Interviewer: The target is DUF1492 domain-containing protein, and the sequence shown may be one domain of it.
Target sequence: MKKAVFLHMEAILRDYPKIDEYIKNRQNSAYYSIEDDRFIASLRWQKKCVTEVLLKTDFATKRVIDALYFQRNPNLTLEGVADHLHISRTNLYYKRNHFLETLRKELGW
Starting antibody Fv, each chain numbered sequentially from its first residue: VH: QVQLQESGGGLVNLGGSMTLSCVASGFTSDDTWISWVRQTPEKTLELVAAIIEKWNAIYYPDTLKGRVTISRDNAKKTLYLQMSSLNFEDTALYYCARTPEGTDYLVYWGQGTTVTVSS VL: DIELTQSPPSLPVSLGDQVSISCRSSQSLLNGYGDTRLHWYLQKPGQSPKLVIYKVSNRASGVPDRFSGSGSGTDFTLKISRVAAEDLGLYFCSQTAGALITFGSGTKLEIK

Computed backbone of the complex, before any changes:
């Protein structure tokens, strides 16, 4: 996976817990437009794809994604997250990277 | 102990709507998923909707998309299923089912509530 | 959608028989995390489904050791070594490898 695509997948995961809020804020805009319709459709597609990947992902990988992206603590290193979850750094990278690749495929990137 | 109880079934008209409820008790974690699964008169089991509570991650099968909505009332510990544009193929026994914490397979099932669609 | 083809649809038995139920999936059920998410349920008359086997070969709590599961990829088998009266009912295989949970069509285990 190219670095730019990898960073984009990570950004989608960081947005995931906030997608409903982002949609609501855009719908309540005083100057709602057709570009806002397209933006909201993109967010709904992202939410759908992340949800589908989560549903088919094992529990241990879900915990990795939650710790890295949904409940992200900016003061923790990857080693700190791995220690908290009682897994090796290598295993954490494997689970993360596999999830991101699955998400890329589900999104069609 | 973990308990799930469905209600809200009954006779509904073709093209009508229904709202089913699933009251849950004894669960200690939101790190599970809950599903509505229906059993047809032919005994076929079909997913209707799923949710991972922790992230409000909601899934609907493509064949039901647009007609189905899950919602929650956390104060009542109740999950709702709303269906619209009902047809004869929606006649079924509707189960609420849930995974244990940290698992990916359904273990806890309610007794089900029957929906019959008639003309 | 991942289709599960279950056979036979009906399985008449005598108590004490050894039986096998087959489940074939339209796609591999091995996920990229090393799990094969194929499960088996028993539904007794008037009851909800109860988990018997999870992830191919693991017995659920309280399930006797006469139940065993096997298989890989797309082909799976539930075996009951000595059928007891309490084992009679409708068996389903089920998969959670995809986002859409699907079930086999069922196998009715009944007395001859």
């Amino acid at each position: 996976m190219k670095k730019a695509v990898f960073l984009h997948m990570e950004a989608i995961l960081r947005d995931y817990p906030k997608i409903d809020e982002y949609i609501k804020n855009r719908q309540n805009s005083a100057y709602y437009s057709i570009e806002d319709d397209r933006f909201i459709a993109s967010l709904r597609w992202q939410k759908k794809c992340v949800t589908e990947v989560l549903l088919k992902t094992d529990f241990a990988t879900k915990r990795v994604i939650d710790a890295l992206y949904f409940q992200r603590n900016p003061n923790l290193t990857l080693e700190g997250v791995a220690d908290h979850l009682h897994i090796s750094r290598t295993n954490l990278y494997y689970k993360r990277n596999h999830f991101l690749e699955t998400l890329r495929k589900e999104l069609g990137w | 102990q973990v308990q799930l109880q469905e209600s809200g079934g009954g006779l509904v008209n073709l093209g009508g709507s229904m709202t089913l409820s699933c009251v849950a008790s004894g669960f200690t974690s939101d790190d599970t998923w809950i599903s509505w699964v229906r059993q047809t008169p032919e005994k076929t089991l079909e997913l209707v909707a799923a949710i991972i509570e922790k992230w409000n991650a909601i899934y609907y099968p493509d064949t039901l998309k647009g007609r189905v909505t899950i919602s929650r009332d956390n104060a009542k510990k109740t999950l709702y299923l709303q269906m619209s544009s009902l047809n004869f193929e929606d006649t079924a026994l509707y189960y609420c089912a849930r995974t244990p914490e940290g698992t990916d397979y359904l273990v806890y099932w309610g007794q089900g509530t029957t929906v019959t669609v008639s003309s | 959608d991942i289709e599960l083809t279950q056979s036979p649809p009906s399985l008449p038995v005598s108590l004490g028989d050894q039986v096998s139920i087959s489940c074939r999936s339209s796609q591999s059920l091995l996920n990229g995390y090393g799990d094969t998410r194929l499960h088996w349920y028993l539904q007794k008359p008037g009851q909800s489904p109860k988990l018997v086997i999870y992830k191919v070969s693991n017995r659920a709590s309280g399930v006797p050791d006469r139940f065993s599961g096997s298989g890989s990829g797309t082909d799976f088998t539930l075996k009951i070594s000595r059928v007891a009266a309490e084992d009679l009912g409708l068996y389903f295989c089920s998969q959670t490898a995809g986002a859409l949970i699907t079930f086999g069509s069922g196998t009715k285990l009944e007395i001859k």
Structures and outcomes alike are computed, not measured: a change in binding here means a change in how a structure-prediction model rates the variant's interface.

Interviewer: The first variant is heavy-chain Trp55Ile + light-chain Asn31Asp. What do the old residues do?

Designer: Heavy-chain Trp55, in CDR-H2, lies against the target's Leu54, Lys62, Asp66 and Phe70 and hydrogen-bonds to Asp66. Light-chain Asn31, in CDR-L1, only grazes the target's Lys56. The variant is a large predicted loss, so the starting design stays the working design. The model can no longer place the binder reliably, which leaves no new contacts to read. Isoleucine has neither an aromatic ring nor a polar group, a likely part of the problem, though the two substitutions aren't separated.

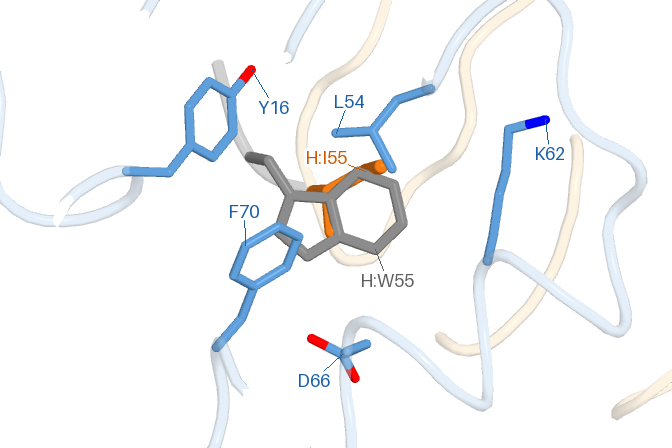
Close-up of heavy-chain Trp55Ile, old side chain gray, new one orange and target residues Tyr16, Leu54, Lys62, Asp66 and Phe70 blue. In every panel, a dashed line is a polar contact in that particular model; a bond that most other predictions lack is treated as absent in the text.

Interviewer: Next is light-chain Ala97Asn, on its own.

Designer: Ala97 sits in CDR-L3, where its small side chain just reaches the target's Lys56. With asparagine there, the variant underperforms the working design in silico and is set aside. Asn97 does rest more fully on Lys56, and light-chain Arg37 forms a salt bridge with the target's Asp58. In exchange, Arg37 gives up its hydrogen bond to the backbone of Lys56, while heavy-chain Ala57 and Tyr59 lose contact with Thr51 and Glu52 respectively. Those losses may outweigh the gains, but the contacts alone don't settle it.

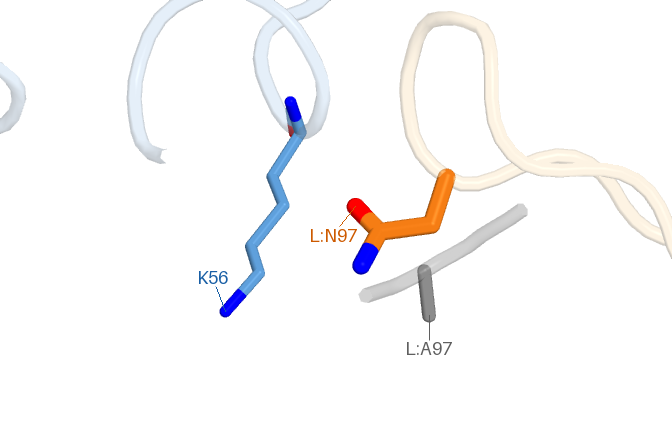
Close-up of light-chain Ala97Asn beside the target's Lys56.

Interviewer: Then heavy-chain Tyr59Lys + light-chain Tyr33Met.

Designer: Heavy-chain Tyr59, in CDR-H2, lies against the target's Glu52 and Leu55. Light-chain Tyr33, in CDR-L1, covers Thr57, Asp58, Thr61 and His98. The pair is predicted to be harmless, about level with the working design, and isn't carried forward. Lys59 keeps both neighbors and adds a salt bridge with Glu52, but it also comes near the target's Lys48, another positive charge. Met33 moves over to Tyr94, Lys95 and His98. Attraction and repulsion around Lys59 may roughly cancel.

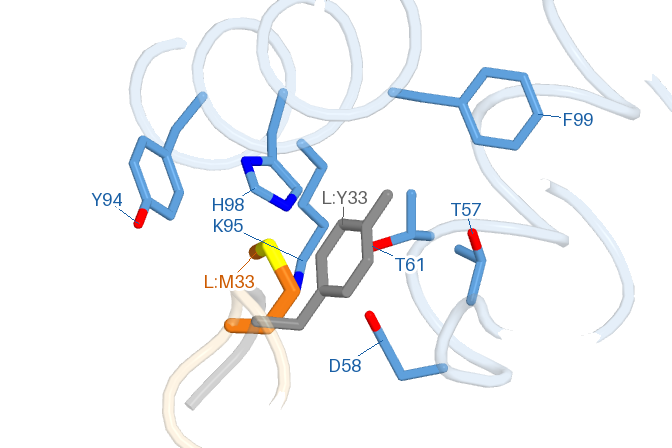
Close-up of light-chain Tyr33Met with target residues Thr57, Asp58, Thr61, Tyr94, Lys95, His98 and Phe99.

Interviewer: What about heavy-chain Trp55Asn + light-chain Gly32Gln?

Designer: Trp55 still has the contacts described at the outset. Light-chain Gly32, in CDR-L1, uses its backbone to hydrogen-bond to the target's Tyr94. This variant is expected to be a much weaker binder, and the working design stands. Again the prediction gives no dependable placement. Asparagine is polar but has no broad ring to cover Leu54 and Phe70, which may matter; the glutamine could contribute too.

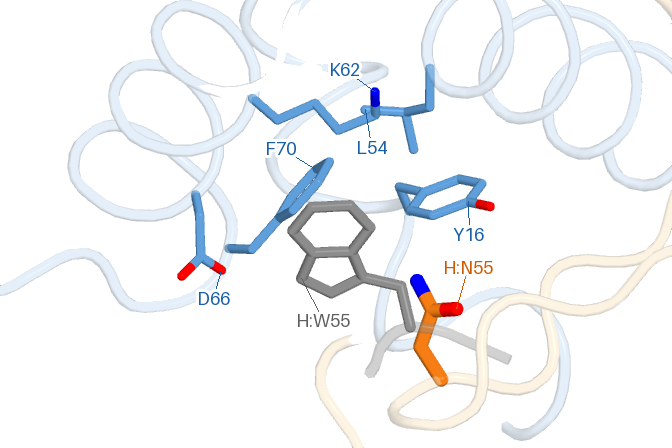
Close-up of heavy-chain Trp55Asn, with the variant laid onto the earlier design's pose, near target residues Tyr16, Leu54, Lys62, Asp66 and Phe70.

Interviewer: Now light-chain Tyr33Phe, a single substitution that removes one hydroxyl.

Designer: The tyrosine is the one resting on Thr57, Asp58, Thr61 and His98. Phenylalanine outperforms it in silico, so this variant becomes the working design. Phe33 now touches the target's Lys56, Thr57, Thr61, His98, Phe99 and Thr102, and the backbone of light-chain Asn31 gains a hydrogen bond to His98. A plausible reason is that the ring does the useful work here, while the hydroxyl had no hydrogen bond to the target to lose.

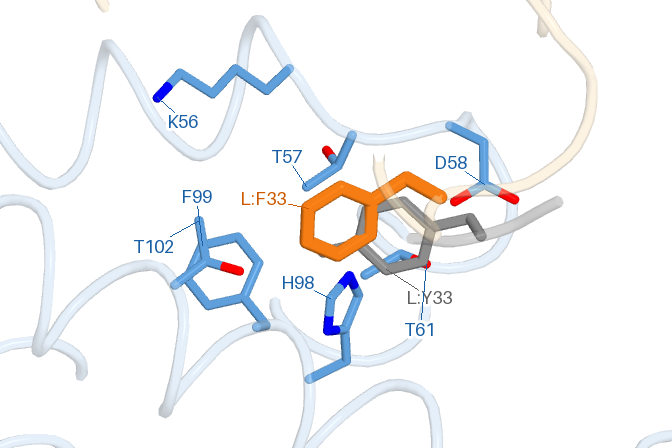
Close-up of light-chain Tyr33Phe with target residues Lys56, Thr57, Asp58, Thr61, His98, Phe99 and Thr102.

Interviewer: The next variant has three substitutions: heavy-chain Ile58Ser + heavy-chain Gly102Ile + light-chain Ala99Gly.

Designer: Heavy-chain Ile58, in CDR-H2, and Gly102, in CDR-H3, merely brush the target's Thr51 and Phe59. Light-chain Ala99, in CDR-L3, sits firmly against Glu52 and Leu55. Together the changes are predicted to be very harmful, and the working design is unchanged. Ser58 hydrogen-bonds to the target's Lys47 and Ile102 reaches Lys62, yet Gly99 is left with only marginal contact. Losing the alanine's methyl group may hurt, but three simultaneous changes leave the blame unassigned.

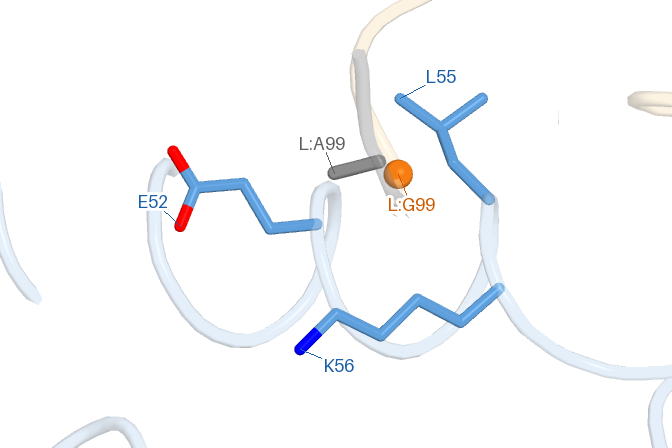
Close-up of light-chain Ala99Gly with target residues Glu52, Leu55 and Lys56.

Interviewer: And heavy-chain Asp104Gln + light-chain Gly98Trp?

Designer: In the working design, heavy-chain Asp104, in CDR-H3, lightly touches the target's Thr57, Asp58 and Phe59. Light-chain Gly98, in CDR-L3, has similarly slight contact with Leu55 and Lys56. There is no predicted gain or loss worth the name, so the variant isn't adopted. Gln104's side chain hydrogen-bonds to the backbones of Thr57 and Phe59 and rests on Asp58, while Trp98 covers Lys56. Neutral glutamine should sit more easily than aspartate beside Asp58, but the contacts don't explain why the additions bring no benefit.

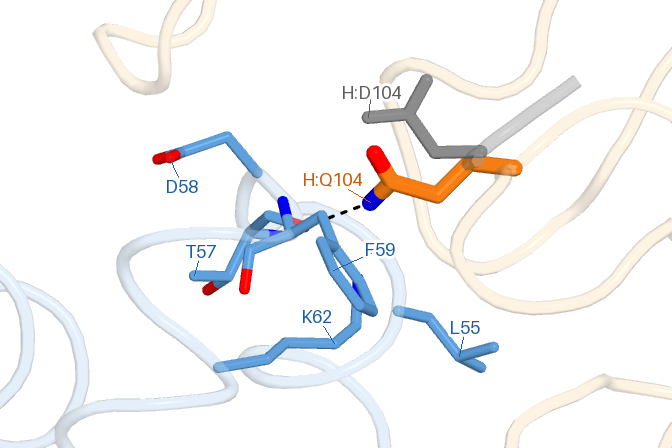
Close-up of heavy-chain Asp104Gln with target residues Leu55, Thr57, Asp58, Phe59 and Lys62.

Interviewer: Next, three light-chain substitutions: Gly32Pro + Ala97Glu + Ala99Val.

Designer: Gly32 only skims the target's Tyr94 and His98, Ala97 does the same with Lys56, and Ala99 rests on Glu52 and Leu55. The trio is predicted to be helpful, and it becomes the working design. Pro32 now sits against His98, Glu97 against Lys56, and Val99 against Leu55, with a backbone-to-backbone hydrogen bond to Leu55 as well. There are costs: heavy-chain Trp33 leaves Leu55, and Trp55 loses its hydrogen bond to Asp66. Glutamate's charge suits Lys56 and valine's greasy bulk suits Leu55, a likely reason for the gain, although the shares can't be divided.

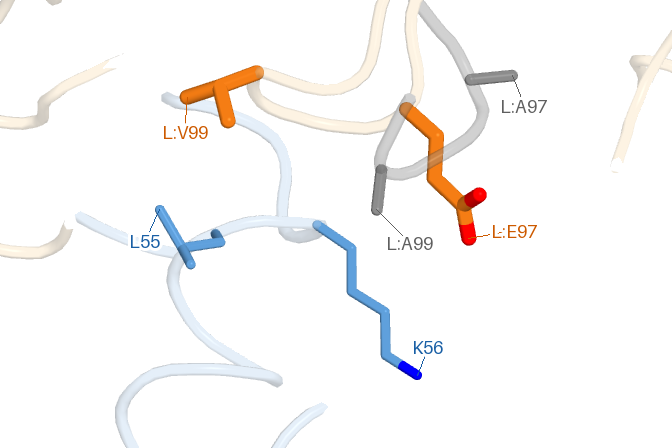
Close-up of light-chain Ala99Val and Ala97Glu, with the old binder laid onto the new pose, near target residues Leu55 and Lys56.

Interviewer: Light-chain Gly98Ala comes next, adding a single methyl group.

Designer: Gly98 now shares a backbone-to-backbone hydrogen bond with the target's Lys56. The alanine variant is a large predicted loss and is dropped, with the binder no longer placed reliably. Size alone can't be the explanation, because tryptophan at this position, paired with another change, held level in an earlier working design. Perhaps the present arrangement leans harder on that backbone contact, but this remains a guess.

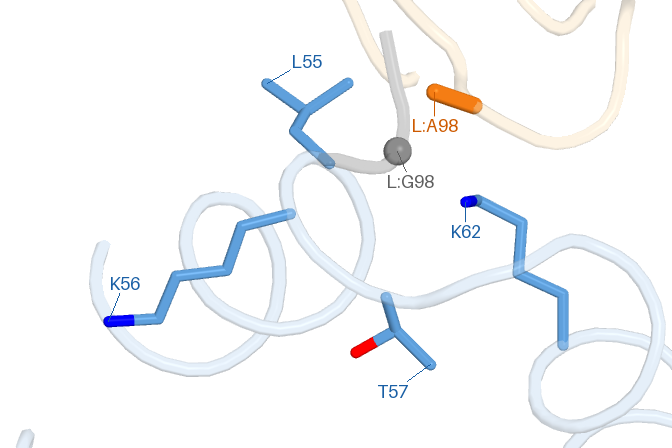
Close-up of light-chain Gly98Ala with target residues Leu55, Lys56, Thr57 and Lys62.

Interviewer: How does light-chain Phe33Val + Gly98Thr do?

Designer: In the current pose, Phe33 lies against the target's Tyr94, Lys95 and His98, and Gly98 keeps its backbone bond to Lys56. The pair underperforms in silico by a wide margin, so the working design stays. No trustworthy pose emerges. Valine is smaller than phenylalanine and has no ring to set against Tyr94 and His98, which may hurt. But Gly98Ala alone gave the same result, so the change at 98 might be enough by itself.

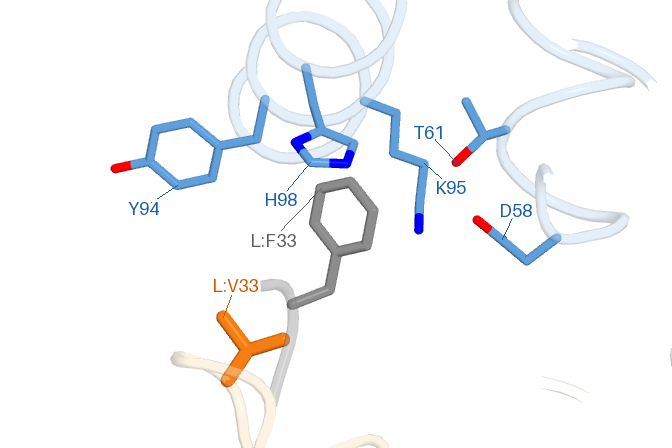
Close-up of light-chain Phe33Val, with the variant laid onto the earlier design's pose, near target residues Asp58, Thr61, Tyr94, Lys95 and His98.

Interviewer: Now heavy-chain Tyr59Ile alone.

Designer: Tyr59 rests on the target's Leu55. The isoleucine variant is expected to be a far weaker binder and isn't kept. The whole pose shifts: Ile59 just grazes Leu55, heavy-chain Asp31 leaves Phe59, Ile52 leaves Lys62, and Trp55 pulls away from Asp66. Heavy-chain Trp33 does return to Leu55, but that doesn't rescue the prediction. Isoleucine is greasy enough for Leu55, so its shorter reach is the likelier fault.

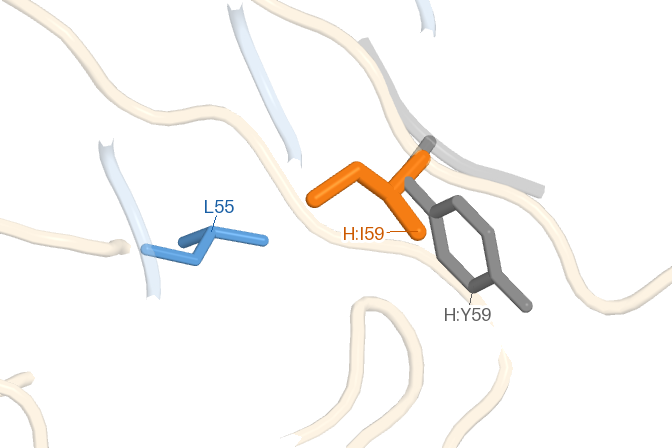
Close-up of heavy-chain Tyr59Ile at the target's Leu55, with the old binder laid onto the new pose.

Interviewer: Then heavy-chain Trp55Leu + heavy-chain Asp104Asn + light-chain Leu100Phe.

Designer: Trp55 spans the target's Tyr16, Leu54, Lys62, Asp66 and Phe70. Asp104 lies against Asp58 and Phe59, and its side chain hydrogen-bonds to the backbone of Phe59. Light-chain Leu100, in CDR-L3, covers Lys56. The combination is predicted to be severely harmful, and the working design is retained. Confidence in the placement collapses. Leucine, like isoleucine before it, lacks an aromatic ring, which fits the pattern at position 55, though the other two changes may share the blame.

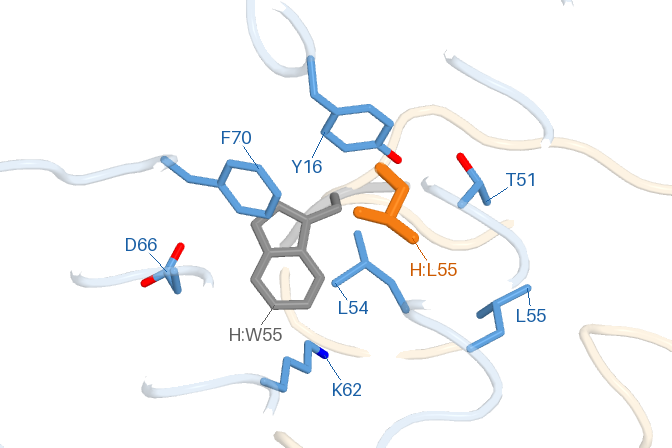
Close-up of heavy-chain Trp55Leu with target residues Tyr16, Thr51, Leu54, Leu55, Lys62, Asp66 and Phe70.

Interviewer: Heavy-chain Trp55Tyr + light-chain Asn31Asp is next.

Designer: Trp55 has the broad contacts just described, and Asn31 has no lasting contact with the target. This variant outperforms the working design in silico and replaces it. Tyr55 touches fewer residues, Leu54 and Phe70, but it hydrogen-bonds to Asp66. Asp31 lands near the target's Asp58, a like charge, and light-chain Arg37 loses its salt bridge there. The probable benefit is a side chain both aromatic and polar at position 55; nothing in the contacts speaks for Asp31, but the pair was never split.

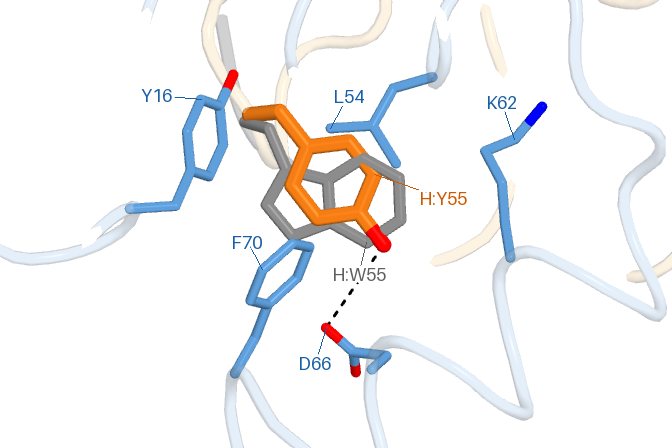
Close-up of heavy-chain Trp55Tyr with target residues Tyr16, Leu54, Lys62, Asp66 and Phe70.

Interviewer: What of three heavy-chain substitutions, Asp31Ile + Ile52Trp + Ala57Val?

Designer: Asp31, in CDR-H1, rests on the target's Phe59. In CDR-H2, Ile52 covers Leu55 and Lys62, and Ala57 meets Leu55. Enlarging all three gives a predicted loss, so the variant is rejected. Ile31 turns to Arg63, Trp52 sits on Leu54 and Lys62, and Val57 adds Tyr16 to Leu55. Meanwhile Tyr55 loses its contact with Leu54. The added bulk may be crowding that tyrosine, but no single substitution can be singled out.

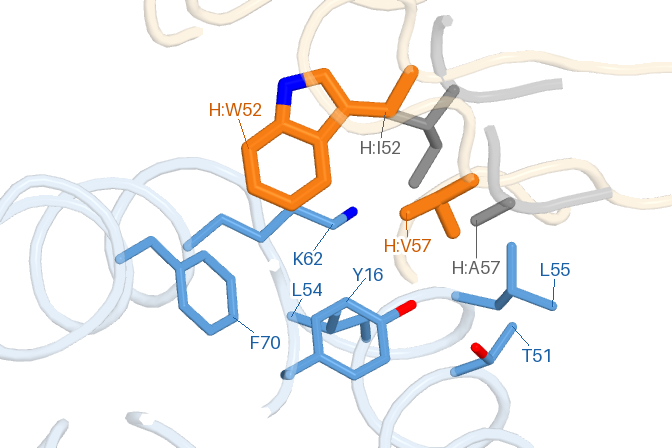
Close-up of heavy-chain Ile52Trp and Ala57Val with target residues Tyr16, Thr51, Leu54, Leu55, Lys62 and Phe70.

Interviewer: And light-chain Phe33Trp + Glu97Asp?

Designer: Phe33 is on Tyr94, Lys95 and His98; Glu97 is on Lys56. The pair is expected to be a weaker binder, and the working design holds. Trp33 keeps all three neighbors and even hydrogen-bonds to the target's Asp58. Asp97, however, only skims Lys56, and Gly98 loses its backbone bond to that same lysine. Aspartate has the right charge but a shorter side chain, which may be why the grip on Lys56 loosens.

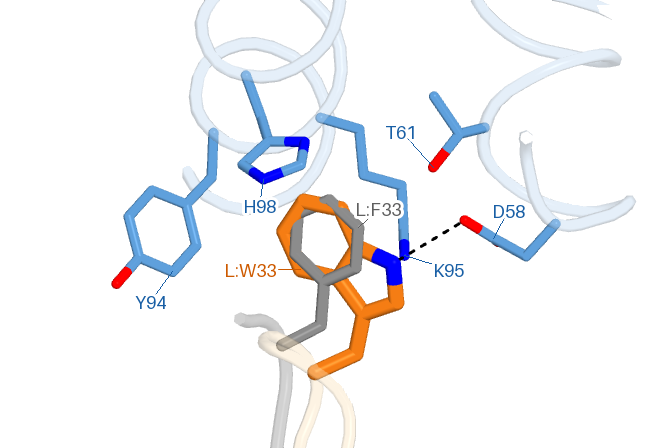
Close-up of light-chain Phe33Trp with target residues Asp58, Thr61, Tyr94, Lys95 and His98.

Interviewer: Next is light-chain Leu30Val + Thr36Ile.

Designer: Both residues are in CDR-L1, and neither has a lasting contact with the target. The variant is predicted to be harmless, neither better nor worse, and the working design is kept. Val30 and Ile36 make no steady contact either, which probably explains the flat result.

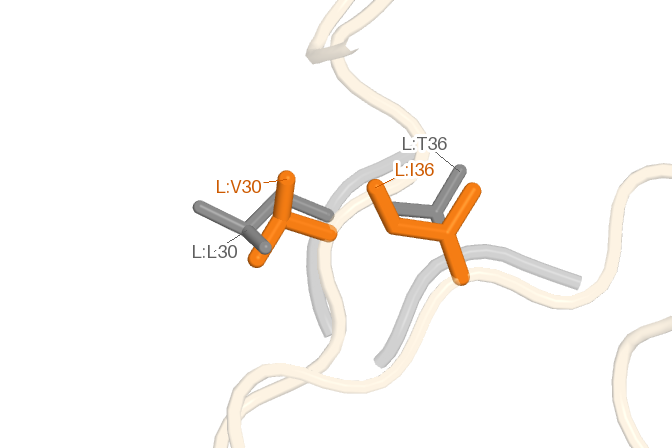
Close-up of light-chain Leu30Val and Thr36Ile, with no target residue close enough to be drawn.

Interviewer: And heavy-chain Asp31Ala + Ala57Gly + Tyr59Ser?

Designer: Asp31 touches the target's Phe59, while Ala57 and Tyr59 both rest on Leu55. Trimming all three is a large predicted loss, and the working design stays in place. Ala31 has no steady contact, Gly57 barely reaches Thr51 and Leu55, and Ser59 still meets Leu55. On the light chain, Gly98 loses its backbone bond to Lys56 and Leu100 its contact there. Too little side chain is left over this patch, I'd infer, with the blame shared.

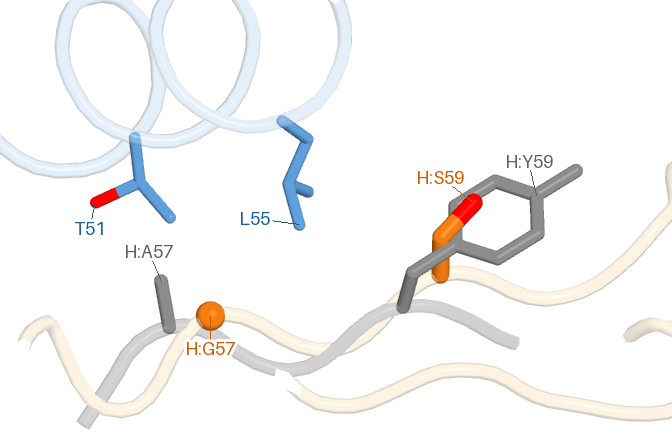
Close-up of heavy-chain Ala57Gly and Tyr59Ser with target residues Thr51 and Leu55.

Interviewer: Which design ends up best?

Designer: The one that brought in heavy-chain Trp55Tyr + light-chain Asn31Asp, on top of light-chain Tyr33Phe and Gly32Pro + Ala97Glu + Ala99Val. It is a large predicted gain over the start, and its pose is predicted with confidence.
Final design: VH: QVQLQESGGGLVNLGGSMTLSCVASGFTSDDTWISWVRQTPEKTLELVAAIIEKYNAIYYPDTLKGRVTISRDNAKKTLYLQMSSLNFEDTALYYCARTPEGTDYLVYWGQGTTVTVSS VL: DIELTQSPPSLPVSLGDQVSISCRSSQSLLDPFGDTRLHWYLQKPGQSPKLVIYKVSNRASGVPDRFSGSGSGTDFTLKISRVAAEDLGLYFCSQTEGVLITFGSGTKLEIK

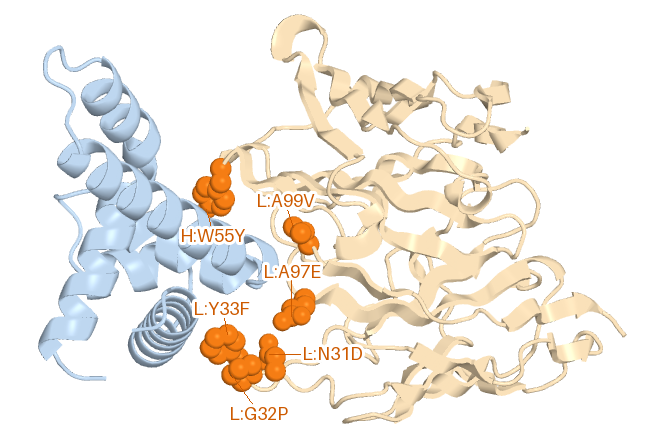
The whole final complex, with the target pale blue, the binder pale orange and the side chains that differ from the start shown as orange spheres.

Interviewer: So what does this target want from a binder?

Designer: The predictions favor a heavy chain that covers the greasy patch of Leu54, Leu55 and Phe70, and a light chain that grips Lys56 and His98. Heavy-chain 55 wants an aromatic side chain, preferably tyrosine, which can also bond to Asp66; isoleucine, asparagine and leucine all fail there, though always in company. Heavy-chain 59 wants reach over Leu55: isoleucine alone fails badly, while lysine holds level in a pair. Heavy-chain 57 is best left as alanine, since glycine and valine both appear in losing trios.

On the light chain, 33 wants a ring, and phenylalanine beats tyrosine in a clean comparison. Position 97 favors glutamate, long and negative, against Lys56; asparagine alone does worse, and aspartate sits in a losing pair. Position 99 favors valine against Leu55, and 32 accepts proline, but those two and Glu97 were only tested together. In the later designs, keep glycine at 98, where even alanine is predicted to ruin the pose. Avoid trimming the Leu55 contacts or crowding Tyr55, and expect little from light-chain 30 and 36, which don't reach the target.